Interviewer: A proline flanked by phenylalanine and arginine stands out in a loop of our target, a metal-sulfur cluster biosynthetic enzyme from Leptospira. The binder is a helical miniprotein of 80 residues.

The target sequence is: MDLFNPKERQIYEELKHVIEPKIKMSVIDLGLVYNIKVEKYSAKIEITLPSLASPFGEYLQEEIRNRILLISGIKIVQTQVVWFPRWNFDLMAGENSKNKLGIYY

The starting binder is: SLEEEYKKQLQNLKWYHRRIKKNGGNGISLIKALKIAERLLKKVSKDKGNEEIKKKVIARLKVYLKFFEKKKKELEEEEQ

Predicted structure:
Amino acid sequence: MDLFNPKERQIYEELKHVIEPKIKMSVIDLGLVYNIKVEKYSAKIEITLPSLASPFGEYLQEEIRNRILLISGIKIVQTQVVWFPRWNFDLMAGENSKNKLGIYY
Amino acid sequence: SLEEEYKKQLQNLKWYHRRIKKNGGNGISLIKALKIAERLLKKVSKDKGNEEIKKKVIARLKVYLKFFEKKKKELEEEEQ
């Protein structure tokens, strides 16, 4: 069963295409997306970054905003980088991401 | 230490528990909370360390899992 409402599901599917540039895996596969919430025509996306030193926060927020604004019925997109709870690769990444990262490292 | 790592991950689950309880939960928060709790339970179960600590961590994890799984069923029933 789908735990998302239809618009949040559509956002989730779009976010699978937003790639974290260093790791070259999607923000969904890495478990970096902490929240997706849609109210009427507004979407709020909370993400984290793999480390405090990551230089890609603004890039990822902009990429997310640009993609989600193309979804019919969405007029406002707010993105936010959050640091709590602390991201943990072993517990939060998808099974595919863990396998791919192991190959590259 | 493993004890400190378990404490940190239990704090993460406490954060999800409070957020879902207060706001009713949504799909991605609940999915993440379940994944974290299930993976941590597997990790602790395979740990060959102190049995007293393992028992305490497992007991806490089972309480969180029960709550998150109940919320998942509630959301699935609402959608049906």
């Amino acid at each position: 069963m789908d735990l998302f409402n239809p618009k949040e599901r559509q956002i989730y599917e779009e976010l699978k295409h937003v790639i974290e540039p260093k790791i070259k895996m999607s923000v969904i596969d890495l478990g970096l997306v902490y929240n997706i919430k849609v109210e009427k025509y507004s979407a709020k996306i909370e993400i984290t970054l793999p480390s405090l030193a990551s230089p890609f926060g603004e890039y990822l927020q902009e990429e997310i905003r640009n993609r989600i604004l193309l979804i019919s019925g969405i007029k406002i997109v707010q993105t936010q980088v959050v640091w709590f709870p602390r991201w943990n690769f072993d517990l939060m990444a998808g099974e595919n991401s863990k396998n791919k990262l192991g190959i590259y490292y | 230490s493993l004890e400190e790592e378990y404490k940190k991950q239990l704090q993460n689950l406490k954060w999800y528990h409070r957020r879902i309880k207060k706001n009713g939960g949504n799909g991605i928060s609940l999915i993440k909370a379940l994944k974290i709790a299930e993976r941590l339970l597997k990790k602790v179960s395979k740990d060959k360390g102190n049995e007293e600590i393992k028992k305490k961590v497992i007991a806490r994890l089972k309480v969180y899992l029960k709550f998150f799984e109940k919320k998942k069923k509630e959301l699935e029933e609402e959608e049906q």

What kind of evidence do we have?

Designer: All structures and effects on binding here are computed predictions, with no laboratory measurement behind them. Each variant is compared with the parent sequence, meaning the best design so far.

Interviewer: What does N12V do in the binder's first helix?

Designer: It ranks about level with the start and is not kept. The starting binder has no reliable placement on the target. Val12 rests against target Pro85, but that contact brings no clear advantage.

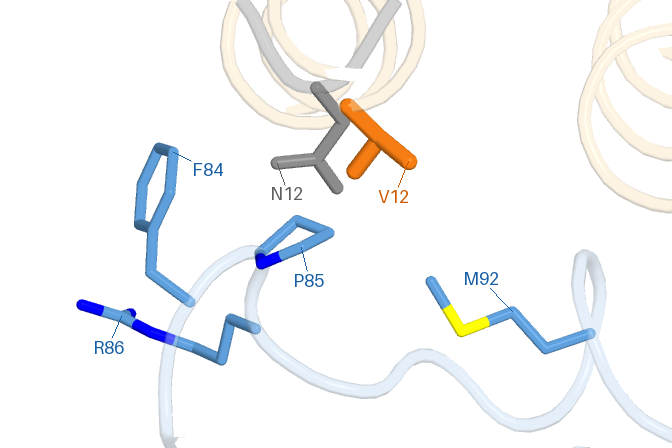
N12V, with the old side chain gray, the new one orange, and target Phe84, Pro85, Arg86 and Met92 blue. Each close-up shows one of several predicted models, with close polar atoms joined by dashes; the text counts only contacts that most of the models share.

Interviewer: And Q9Y, in the same helix?

Designer: The ranking is essentially unchanged, so Gln9 stays. With either glutamine or tyrosine the binder's placement is uncertain, leaving no contacts to interpret.

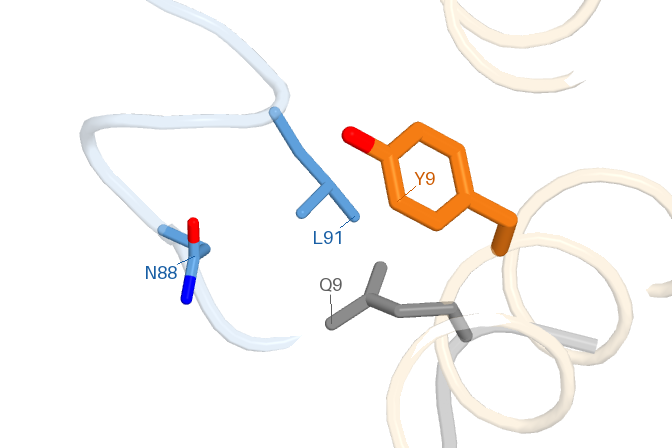
Q9Y with target Asn88 and Leu91.

Interviewer: What about I28M in the second helix?

Designer: It scores above the start and becomes the parent sequence. The binder now takes a defined position, with Met28 nestled among target Phe4, Tyr12, Val33, Asn35 and Ile36. Flexible, unbranched methionine may fit this largely nonpolar patch better than isoleucine, which branches near the backbone.

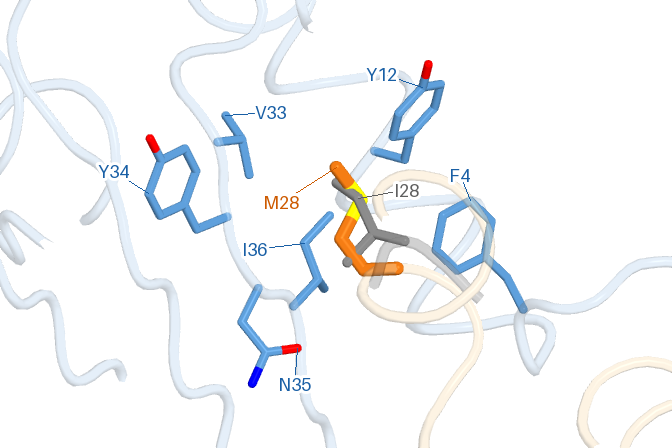
I28M with target Phe4, Tyr12 and Val33 through Ile36.

Interviewer: How does E79L fare, at the end of the third helix?

Designer: The modelled interface improves greatly, and the substitution is kept. Glu79 only grazes target Asp2 and Asn5, whereas Leu79 lies against target Leu3, Phe4 and Asn5. Covering nonpolar side chains and removing a negative charge near an aspartate could both help, although binder Met28 loses touch with target Val33.

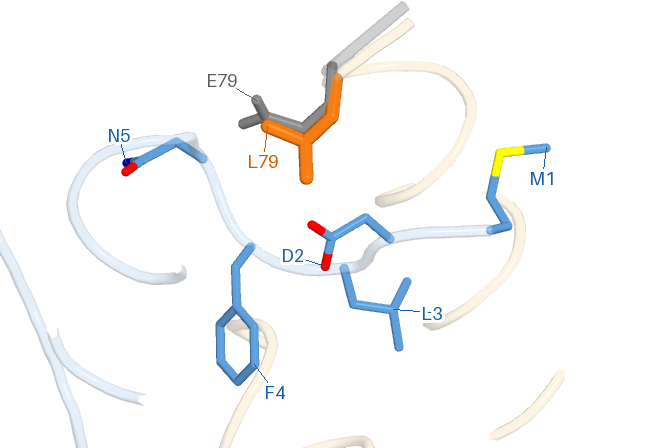
E79L with target Met1 through Asn5.

Interviewer: What happens with K35D in the second helix?

Designer: It ranks lower and is dropped. Lys35 leans on target Met92, while the shorter aspartate scarcely reaches target Leu91. Binder Arg39 also loses its salt bridge to target Glu95, so both length and charge may matter here.

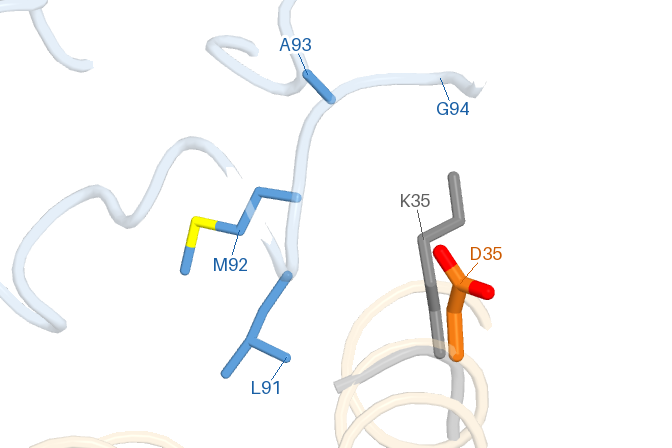
K35D with target Leu91 through Gly94.

Interviewer: And the same exchange in the third helix, K72D?

Designer: The calculation strongly disfavors it, so Lys72 stays. The lysine contacts target Leu3, and with aspartate the binder can no longer be placed reliably. Lysine's long hydrocarbon stem probably offers the leucine a surface that aspartate cannot.

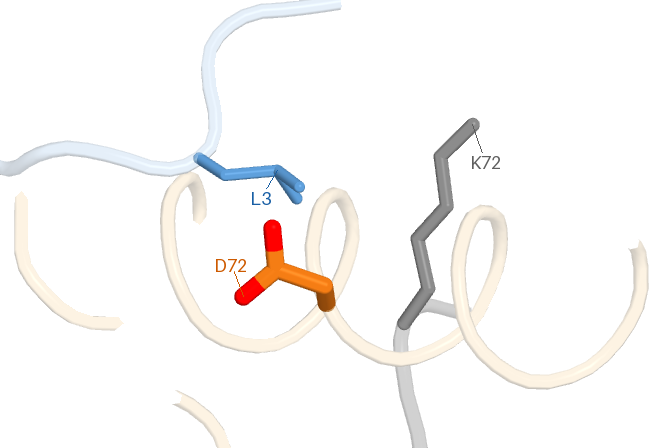
K72D, overlaid on the parent sequence's pose, with target Leu3.

Interviewer: What comes of Y16W/K35R?

Designer: The pair ranks higher, and both are carried forward. In the first helix, Trp16 keeps the tyrosine's contact with target Pro85 and extends its larger ring system to target Tyr34. Arg35 still lies against target Met92 and adds a hydrogen bond to its backbone. Binder Met28 regains target Val33, while binder Lys32 bonds to that valine's backbone and touches target Met92. Either substitution, or both, could account for the gain.

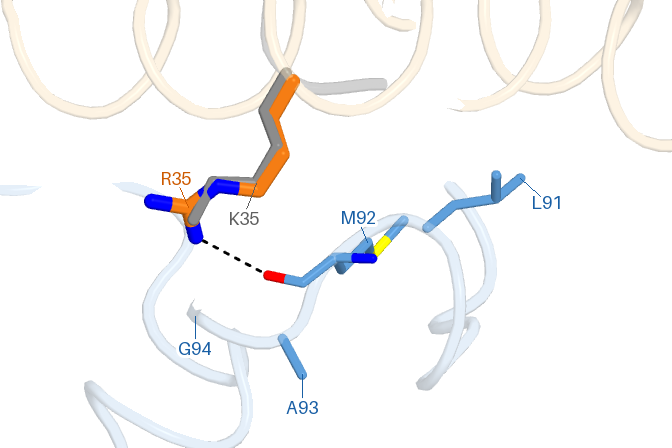
K35R with target Leu91 through Gly94.

Interviewer: What does W15G do in the first helix?

Designer: It makes no appreciable difference, and the parent sequence keeps Trp15. The tryptophan rests on target Pro85, which glycine hardly reaches, suggesting that this contact contributes little.

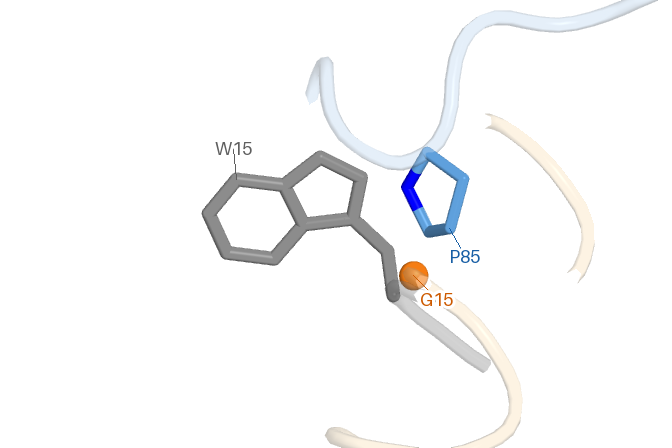
W15G with target Pro85.

Interviewer: And N26T, in the loop between the first two helices?

Designer: This variant is favored by the calculation and becomes the parent sequence. Asparagine and threonine each hydrogen-bond to target Asn35, so the contacts leave the gain unexplained.

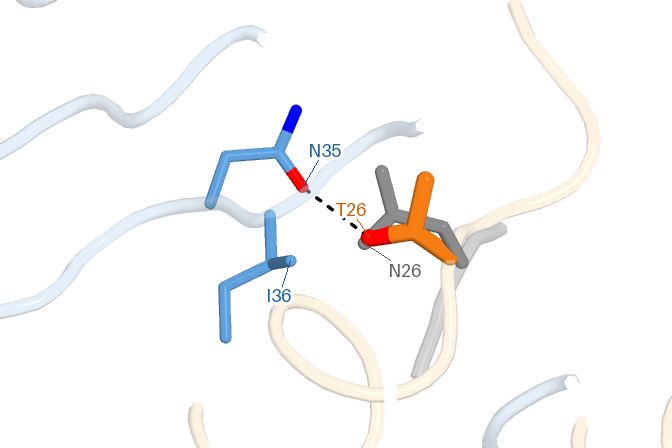
N26T with target Asn35 and Ile36.

Interviewer: How about R19Y in the first helix?

Designer: It scores below the parent sequence and is set aside. Arg19 touches target Asn35 and forms a salt bridge with target Glu46. Tyrosine hydrogen-bonds to both, but its neutral hydroxyl apparently cannot make up for the lost charge pairing.

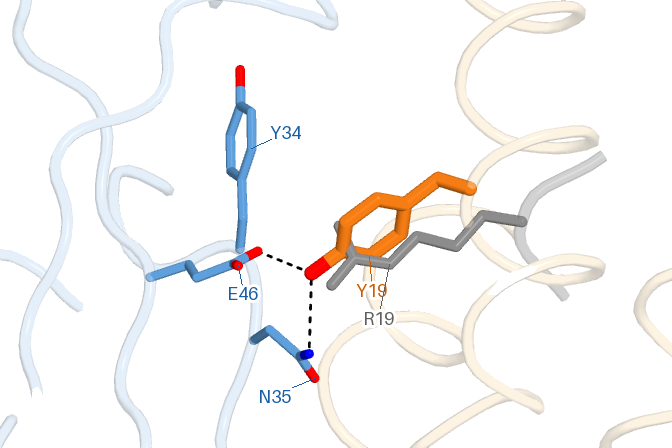
R19Y with target Tyr34, Asn35 and Glu46.

Interviewer: What is the result of R35A/L40H, both in the second helix?

Designer: The modelled interface deteriorates sharply, and neither is kept. Arg35 bonds to the backbone of target Met92 and contacts both it and Ala93, while alanine holds no lasting contact. His40 sits more fully against target Leu91 than leucine does. Elsewhere, binder Lys32 trades its hydrogen bond to target Val33 for simple contact, and binder Gln9 and Asn12 lose target Leu91 and Pro85, respectively. Losing arginine is a plausible cause, but the histidine's effect cannot be separated from it.

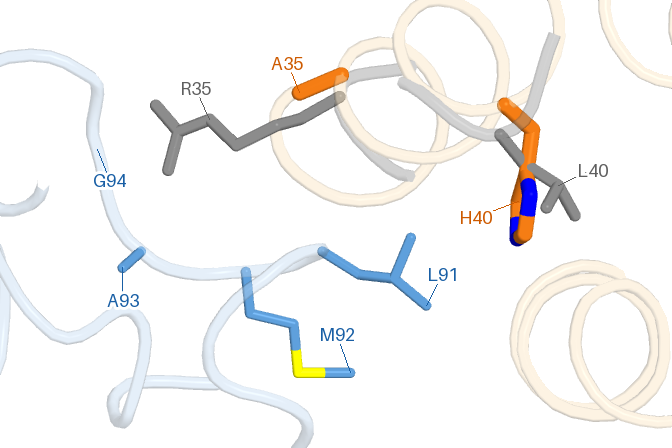
R35A/L40H with target Leu91 through Gly94.

Interviewer: Where does M28S rank?

Designer: Lower, so Met28 remains. Serine hydrogen-bonds to target Asn35 and the backbone of target Ile36, and binder Ile31 picks up target Leu3. However, methionine's contacts with target Tyr12 and Val33 disappear. Filling this patch seems to be worth more than the added polar bonds.

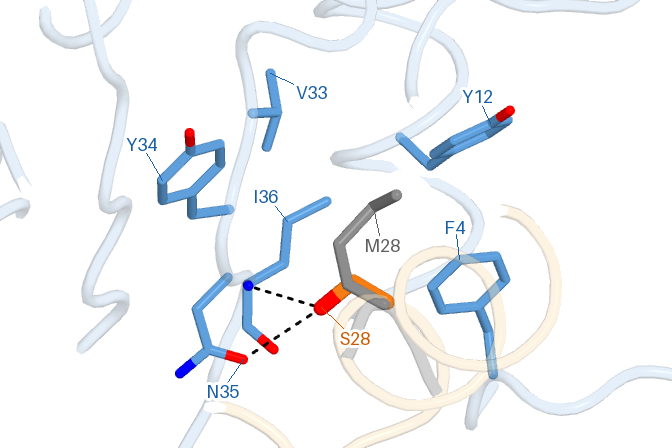
M28S with target Phe4, Tyr12 and Val33 through Ile36.

Interviewer: What about L40A/E76L/L79N?

Designer: It scores above the parent sequence, and all three are adopted. Position 40 only brushes target Leu91 either way. In the third helix, Glu76 contacts target Leu3, while Leu76 also covers Met1 and Asp2. Asn79 exchanges leucine's packing for hydrogen bonds to the backbone of target Asp2 and Leu3. Binder Ile31 and Gln80 gain target Leu3 and Met1, respectively. Positions 76 and 79 may now divide the nonpolar and polar work, though no single substitution can take the credit.

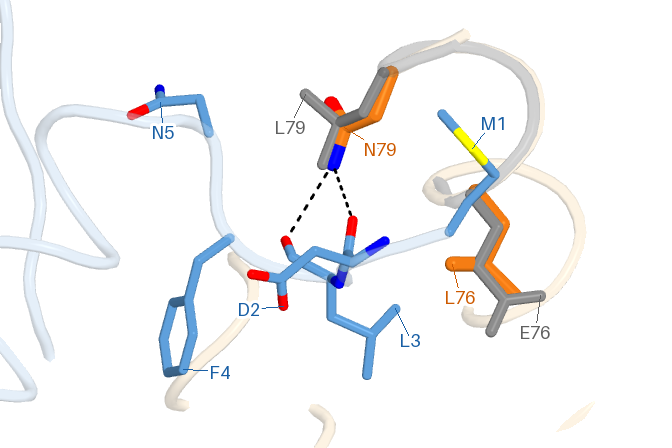
E76L/L79N with target Met1 through Asn5.

Interviewer: How does M28R compare?

Designer: It ranks far lower and is discarded. Arginine bonds to the backbone of target Val33 and still touches target Asn35 and Ile36, but loses methionine's contacts with target Phe4 and Tyr12. Length alone seems insufficient, probably because a charge is costly in such nonpolar surroundings.

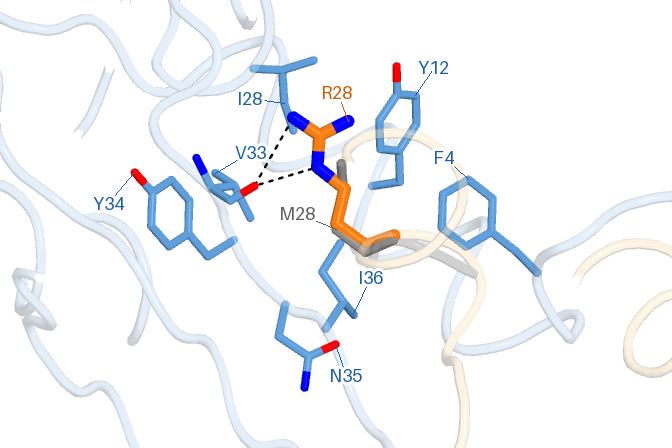
M28R with target Phe4, Tyr12 and Val33 through Ile36.

Interviewer: And W15G/R19Y together?

Designer: The combination is disfavored, and the parent sequence stands. Gly15 gives up tryptophan's contact with target Phe84 and only skims Pro85. Tyr19 reaches target Tyr34 and Pro85, but replaces the salt bridge to target Glu46 with a hydrogen bond. Among other shifts, binder Arg39 lets go of target Asp90 and Leu91. The earlier single substitutions point to R19Y as the likelier cause.

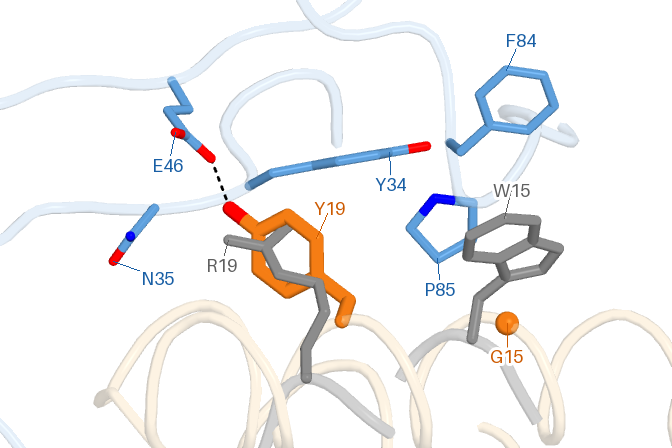
W15G/R19Y with target Tyr34, Asn35, Glu46, Phe84 and Pro85.

Interviewer: What does R35E do?

Designer: The modelled interface deteriorates, so Arg35 stays. Glutamate finds no stable partner, losing both the packing and the backbone hydrogen bond at target Met92. Binder Trp16 and Lys32 pick up that methionine, though Lys32 loses its bond to target Gly31 and its contact with Tyr34. Unlike arginine, a carboxylate cannot donate a hydrogen bond to a backbone carbonyl, which may help explain why both acidic residues fare poorly here.

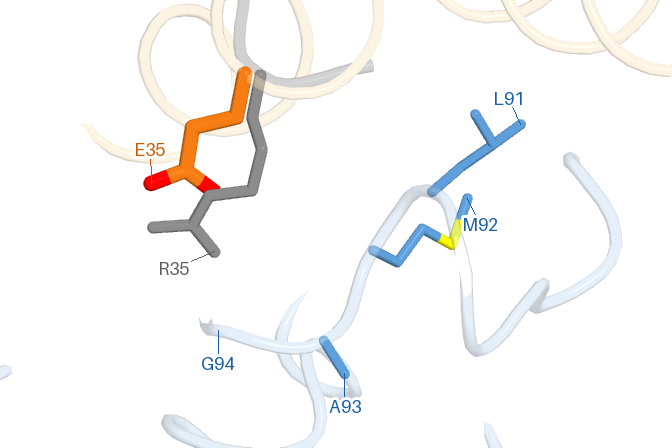
R35E with target Leu91 through Gly94.

Interviewer: Which design ranks highest overall?

Designer: The one carrying Y16W/N26T/I28M/K35R/L40A/E76L/E79N relative to the start. It scores far above the starting binder, and its interface is predicted with confidence.

Its sequence is: SLEEEYKKQLQNLKWWHRRIKKNGGTGMSLIKALRIAERALKKVSKDKGNEEIKKKVIARLKVYLKFFEKKKKELLEENQ

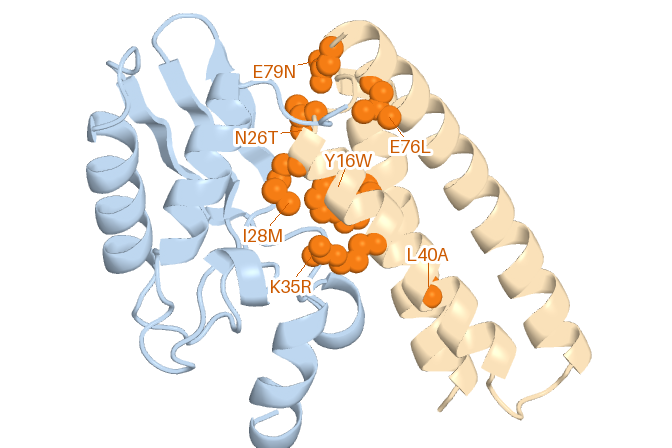
The final complex, with the target pale blue, the binder pale orange and the substituted side chains as orange spheres.

Interviewer: So what does this target want from a binder?

Designer: The predictions favor a flexible, nonpolar side chain at binder position 28, reaching target Phe4, Tyr12, Val33 and Ile36. Methionine outranks isoleucine, serine and arginine there. Nearby, threonine is preferred to asparagine at binder position 26, for unclear reasons.

They also favor long, positively charged side chains at several sites: binder Arg19 paired with target Glu46, binder Arg35 on target Met92, and binder Lys72 against target Leu3. Binder Lys32 bonds to the target's backbone, and binder Arg39 and Lys43 form salt bridges with target Glu95 and Asp90, although no variant tests these three directly.

At the target's amino terminus, the favored arrangement is binder Leu76 for nonpolar cover with Asn79 for backbone hydrogen bonds. Across target Tyr34 and Pro85, it is a large aromatic, binder Trp16. Both preferences come from combined substitutions and are less certain, while binder Trp15 appears dispensable.

The calculations argue against acidic residues at binder positions 35 and 72, a small polar or charged residue at 28, and trading the salt bridge at 19 for tyrosine's neutral hydrogen bonds.